# Replacements in a minibinder against a tail assembly chaperone

The target is a tail assembly chaperone from an unclassified Mudcatvirus, possibly just one domain of it.

Target sequence: MIAKEFKKFLLDERPIGYRYLQLTKALAIKTVKILPLMAITSVKKPNEKMMNKLDTFIKEGEAIIAEMDSLEPSRLAEKEAYQIRIEELKAARRAKKGK

Starting binder: EKELDKEDEKDENFDMVLYALVKIFKTLVKIWRKIRSVDDDDDDDDDRKDRRKKFKELLDKMRKEAKVFLKMIEALEEELD

In silico complex, binder last:
Amino acid sequence: MIAKEFKKFLLDERPIGYRYLQLTKALAIKTVKILPLMAITSVKKPNEKMMNKLDTFIKEGEAIIAEMDSLEPSRLAEKEAYQIRIEELKAARRAKKGK
Amino acid sequence: EKELDKEDEKDENFDMVLYALVKIFKTLVKIWRKIRSVDDDDDDDDDRKDRRKKFKELLDKMRKEAKVFLKMIEALEEELD
Repeated sequence: MIAKEFKKFLLDERPIGYRYLQLTKALAIKTVKILPLMAITSVKKPNEKMMNKLDTFIKEGEAIIAEMDSLEPSRLAEKEAYQIRIEELKAARRAKKGK
Repeated sequence: EKELDKEDEKDENFDMVLYALVKIFKTLVKIWRKIRSVDDDDDDDDDRKDRRKKFKELLDKMRKEAKVFLKMIEALEEELD
């Protein structure tokens, strides 16, 4: 699978889903950066600089999740409409072949 | 026909990458809030040290899972802009 074709598919057919994917990527990057810092704080006492950095990263991740939550109903509706269209095309193909 | 099957496969691959990371991050938030609230008084209790050790083990596991998830997203998206 070529990523350019997948990106074009999302932009053409699932643009809300594409935004959702961009948000999940941003969240993954934050998660990978946060986890080693949190592991250090579970072993030794963090200073104020470390706590402020973690609080900032957590707030940024929470904002990403909030946007994802607001998009979820639209993403699911978009997915369902796409799936219905695909099933209709398959059914039409079957009926045509059977005649 | 094979074209329609390819469209279904793209949709299924997309859905696979959306599920795990929100759960991982929400668990991170819960753990962070516990860490902040527990350290307001430093009792040198063996039970408290055991809980911190368990949190570190959980965090290390979650880090491994987040790295796998990020690799999956990068494979689907590639290193495009």

None of these binders has been made or tested, so all structures and binding effects are computed predictions.

## V to M at position 22, R to G at position 63

In the presence of these two replacements, predicted binding appears unaffected. Binder M22 rests against target M68 as V22 does, while G63 gives up most of the arginine's contact with target L35. That contact may be dispensable, though the two changes could offset each other. The starting binder remains the working design.

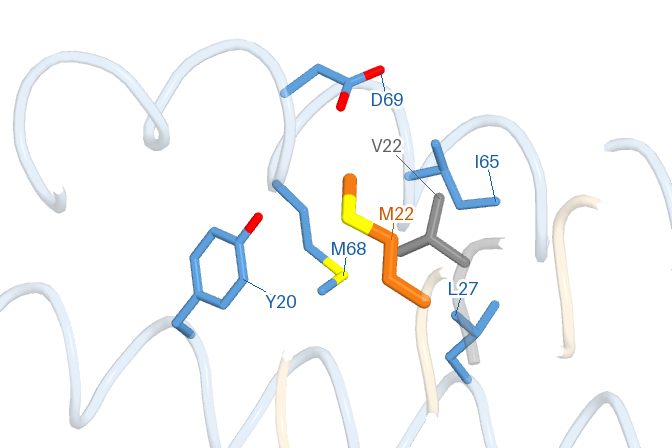
V to M at binder position 22 near target I65 and M68, with the old side chain gray, the new one orange and target residues blue. Here and below, any dashes link polar atoms that lie close in one sampled model; the text follows the consensus of the predictions, so the two can differ.

## L to A at position 28

I'd call this replacement a big winner for predicted binding, and the candidate becomes the working design. Binder L28, in the first helix, presses against target T31, I34, L35 and M38, whereas alanine only grazes L35 and M38. Further along, binder W32 switches its hydrogen bond from target D55 to T41, and binder I35 reaches target S42. Leucine probably crowds this spot, and trimming it may let the helix settle.

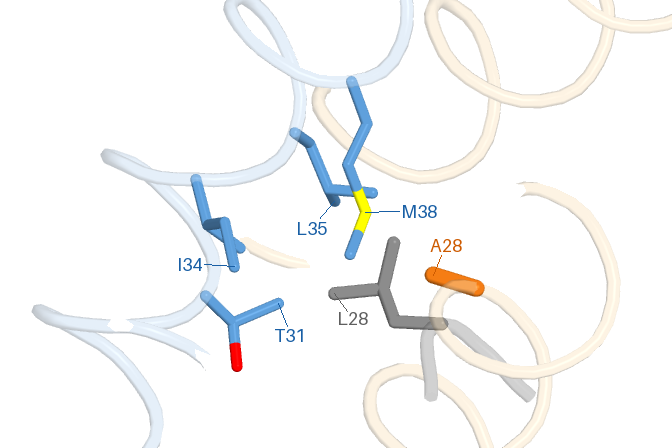
L to A at binder position 28, beside target T31, I34, L35 and M38.

## K to L at position 26, L to I at position 70

Carrying this pair, the modelled complex appears less stable than with the working design, so neither is kept. Binder position 26 still touches target I65, and position 70 adds target V32 to A28 and I29. Elsewhere, binder K56 leaves target V43 and binder E77 loses its packing against target K25. Either replacement could be responsible.

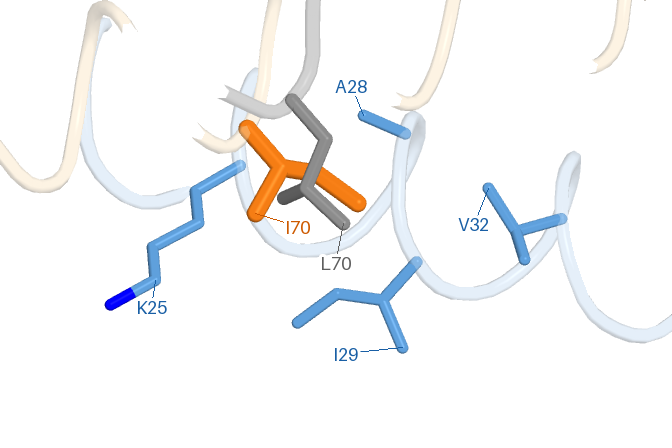
L to I at binder position 70, near target A28, I29 and V32.

## L to E at position 4

Introduce this glutamate and you get no real shift in predicted binding. Binder L4 lies against target L89 and K90, while E4 only skims K90. That hydrophobic contact near the binder's tip seems to contribute little, and the working design keeps leucine.

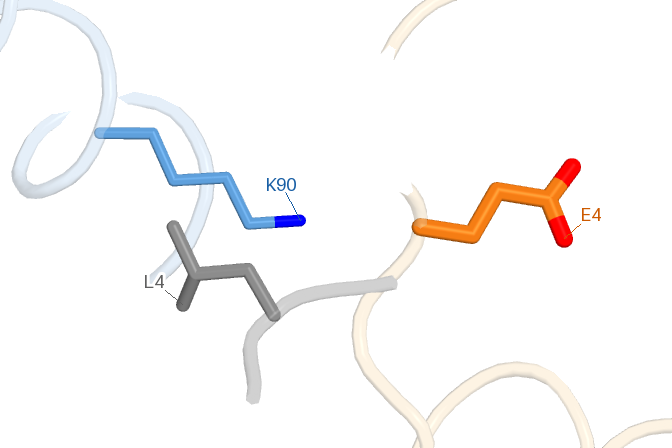
L to E at binder position 4 near target K90, with the old binder laid onto the new pose.

## K to M at position 2, E to I at position 7

With both replacements present, computed binding appears essentially unchanged. Binder position 2 loses a faint contact with target R93, while I7 keeps target F6 and adds Y82. Isoleucine is a reasonable partner for aromatic rings, but the pair brings no net benefit and is set aside.

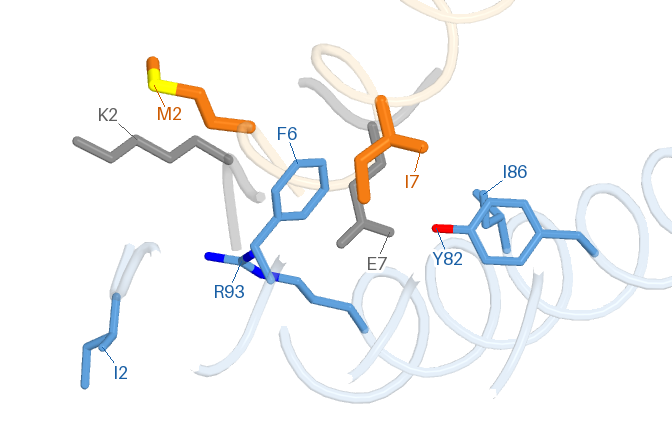
E to I at binder position 7 and K to M at position 2, with target F6, Y82 and R93.

## L to F at position 21

I'd call this one a loser for predicted binding, and leucine stays. Binder L21 fits against target T24, L27 and A28. Phenylalanine keeps the last two but loses T24, as does binder I73 on the second helix. The rigid ring may be too bulky to lie close against this target helix.

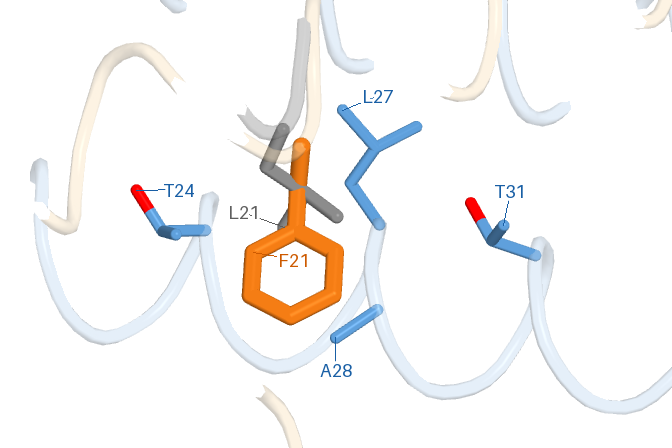
L to F at binder position 21, facing target T24, L27, A28 and T31.

## D to P at position 5, F to M at position 25

With these replacements, the complex is predicted to be less stable, and the working design stands. Binder F25 spans target L27, T31, I58, G61 and I65, while methionine reaches only L27 and I34. Proline removes the salt bridge from binder D5 to target K90 and can disturb a helix. Losing the ring's broad coverage is a plausible cause, but this candidate cannot separate the two.

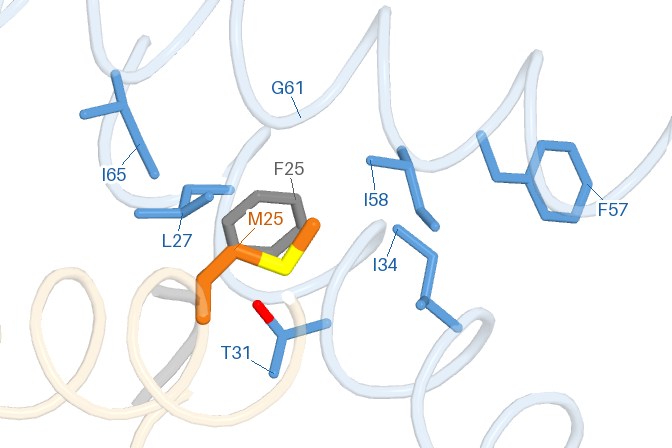
F to M at binder position 25, among target L27, I34, I58, G61 and I65.

## D to H at position 15

Put histidine here and predicted binding stays about level, so the replacement is not adopted. Binder D15 forms salt bridges with target R75 and K79, whereas H15 lies against R75 and hydrogen bonds to it. A negative charge appears optional here, even beside basic residues.

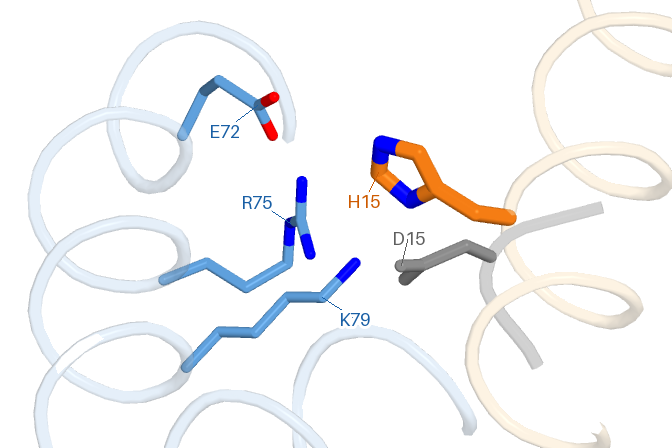
D to H at binder position 15, near target R75 and K79.

## D to E at position 5, I to L at position 24

In the presence of this conservative pair, modelled binding appears unaffected, and the working design is unchanged. Binder E5 keeps its charge but loses the salt bridge to target K90. Binder position 24 goes from brushing target T31 and L35 to brushing T31 alone. The K90 bridge looks expendable, which tentatively points to proline itself or the loss of binder F25 in the earlier decline.

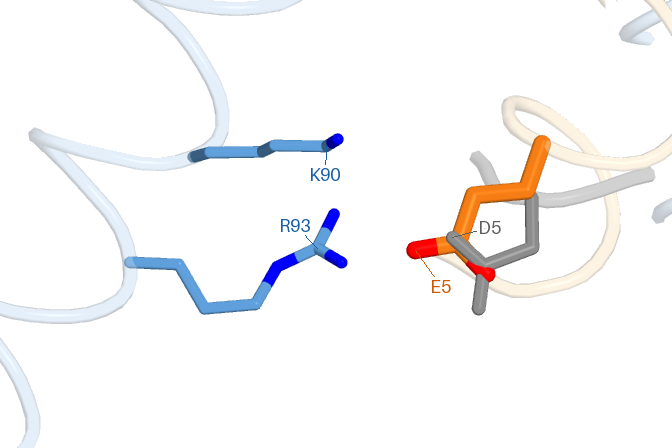
D to E at binder position 5, near target K90 and R93.

## D to L at position 11, E to G at position 79

I'd call this pair a winner for predicted binding, and both enter the working design. Binder position 11 trades a salt bridge with target R14 for packing against L10 and R14, whose long stem offers a nonpolar surface. Binder position 79 touches the target only lightly before and after. Meanwhile, binder L4 moves from target L89 and K90 to F9, and its backbone hydrogen bonds to target Y82. The new leucine is the likelier contributor, though it is not tested alone.

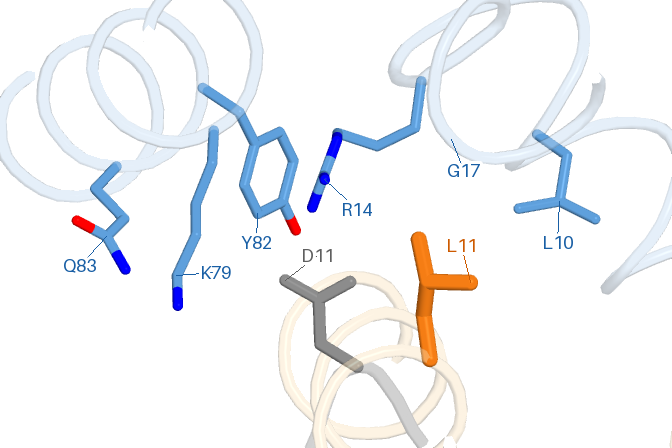
D to L at binder position 11, near target L10, R14 and G17.

## D to N at position 15, Y to F at position 19

Carrying these replacements, the modelled complex appears about as stable as before, and they are left out. Binder N15 keeps only a trace of contact with target R75 in place of a salt bridge, and F19 loses tyrosine's marginal contact with target E72. As with histidine, binder position 15 seems to manage without its charge.

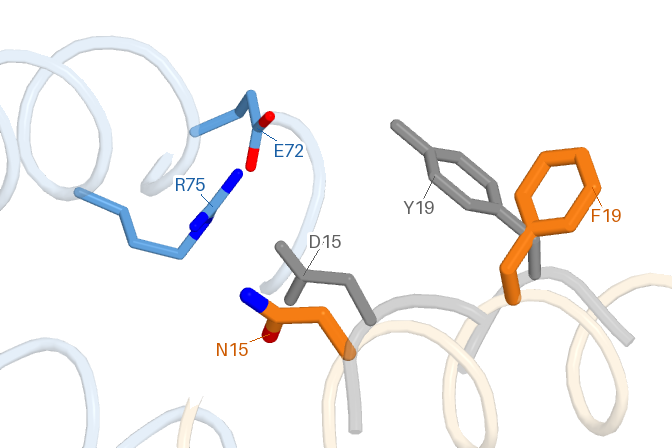
D to N at binder position 15 and Y to F at position 19, near target E72 and R75.

## L to G at position 59, A to K at position 66

Introduce these two and you get a steep decline in predicted binding, so both are dropped. In the binder's second helix, L59 covers target M38 and A39, and A66 sits against target T31. Their replacements make only glancing contacts, G59 with target L35 and K66 with I29 and V32, and the binder shifts position. Glycine removes hydrophobic surface and loosens helices, while lysine puts length and charge where a methyl group fits. Either could unseat the helix.

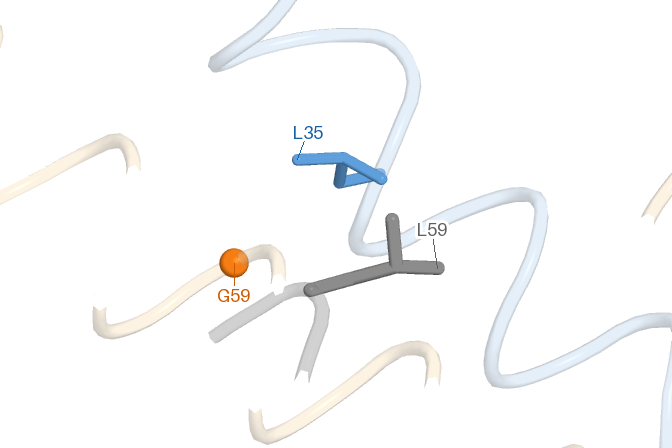
L to G at binder position 59 near target L35, with the old binder laid onto the new pose.

## E to P at position 77, L to V at position 80

With this pair present, predicted binding appears greatly diminished, and the working design is retained. Binder E77 lies along target K25 and forms a salt bridge with it, while proline touches target F6 instead. Binder V80 reaches target Q22, where leucine has no lasting contact. Proline probably costs both the charge pairing and helical regularity, although valine may share the blame.

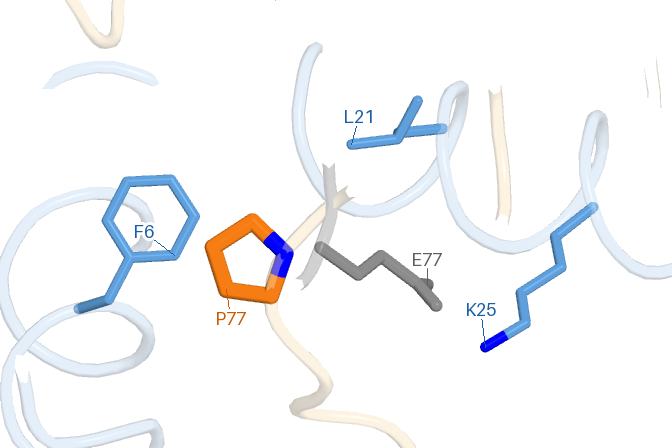
E to P at binder position 77, with target F6, L21 and K25.

## K to L at position 10, A to S at position 28

I'd call this candidate a loser for predicted binding, and it goes no further. Local contacts hardly change: binder position 10 still meets target F6, and position 28 still grazes target L35 and M38. However, binder L4 loses target F9 and its hydrogen bond to Y82. Serine's hydroxyl may suit its nonpolar surroundings poorly, but the contacts do not single out a cause.

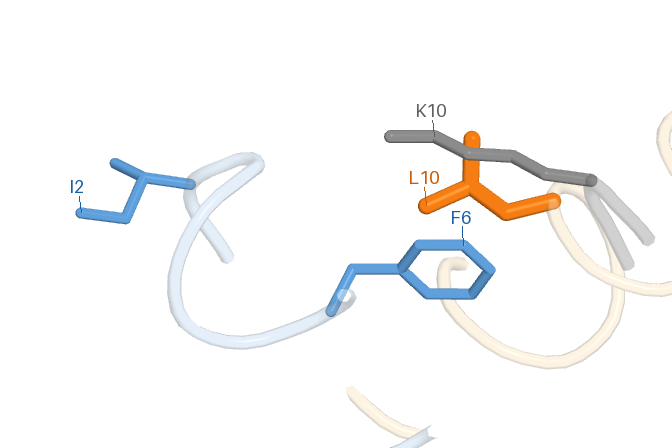
K to L at binder position 10, near target I2 and F6.

## R to K at position 63

Carrying lysine here, the computed complex appears as stable as with the working design, which keeps arginine. Both side chains lie across target L35 and P36, presumably using their similar hydrocarbon stems. Together with the earlier glycine, this suggests a tolerant position.

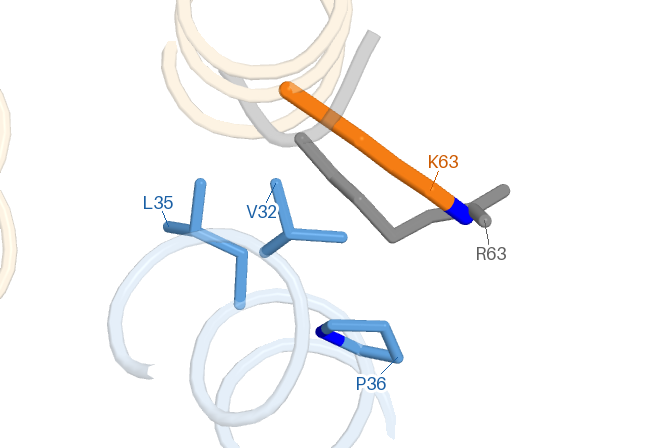
R to K at binder position 63, near target V32, L35 and P36.

## K to W at position 26

Introduce tryptophan and the prediction is weaker binding, so lysine stays. Binder W26 keeps target I65 and adds E62, but distant contacts of binder L4 and D8 with target Y82 disappear. Both hydrophobic residues tried here occur in poorer candidates. Lysine's charge may suit the neighborhood of acidic target E62, although no salt bridge is seen.

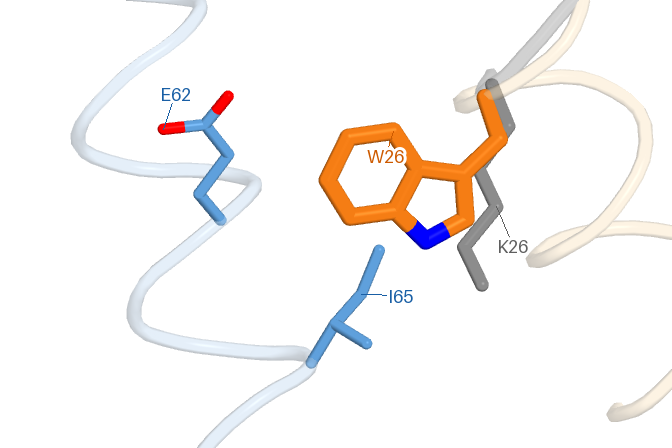
K to W at binder position 26, beside target E62 and I65.

## L to R at position 18, W to N at position 32

In the presence of these replacements, predicted binding appears enhanced, and both are carried forward. Binder R18 keeps leucine's contacts with target Y20, T24 and M68. Binder N32 retains target M38 but gives up tryptophan's contacts with M51, L54 and I58 and its hydrogen bond to T41. Binder R36 gains a salt bridge with target D55. Removing bulk may help the helix settle here too, but neither replacement can be credited separately.

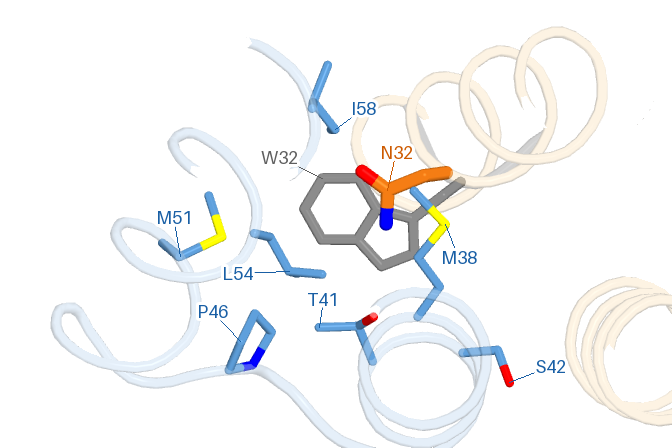
W to N at binder position 32, with target M38, T41, M51, L54 and I58.

## The final design and what the target favors

The best design overall is predicted to bind far better than the starting binder. It carries D to L at position 11, L to R at 18, L to A at 28, W to N at 32 and E to G at 79.

Final binder: EKELDKEDEKLENFDMVRYALVKIFKTAVKINRKIRSVDDDDDDDDDRKDRRKKFKELLDKMRKEAKVFLKMIEALEEGLD

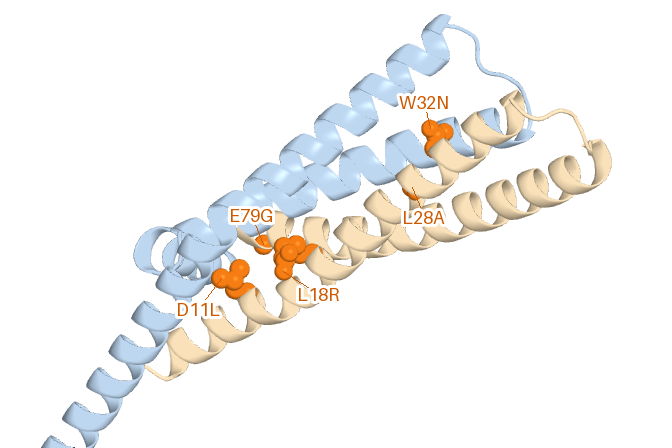
The whole final complex, with the target pale blue, the binder pale orange and side chains that differ from the start as orange spheres.

The predictions favor a hydrophobic center with carefully sized side chains. On the binder's first helix, that means leucine at 21 against target T24, L27 and A28, and phenylalanine at 25 against L27, I58, G61 and I65. The clearest lesson is a small side chain at binder position 28, where alanine beside target M38 far outperforms leucine. Leucine at binder position 11, arginine at 18 and asparagine at 32 are also favored, though each is supported only as part of a pair.

On the second helix, the predictions favor keeping binder L59 against target L35, M38 and A39, a small residue at 66, and binder E77 paired with target K25, again on evidence from paired replacements. Binder R33 and R36 supply further salt bridges to target E62 and D55, but are never varied. Binder positions 4, 15 and 63 appear tolerant, and the salt bridges from positions 5 and 15 look optional.

The modelled results argue against extra bulk at binder positions 21 and 28, hydrophobic replacements for K26, and probably proline within the helices or glycine at 59. Against this target, they favor a side chain that fits over one that simply touches more residues.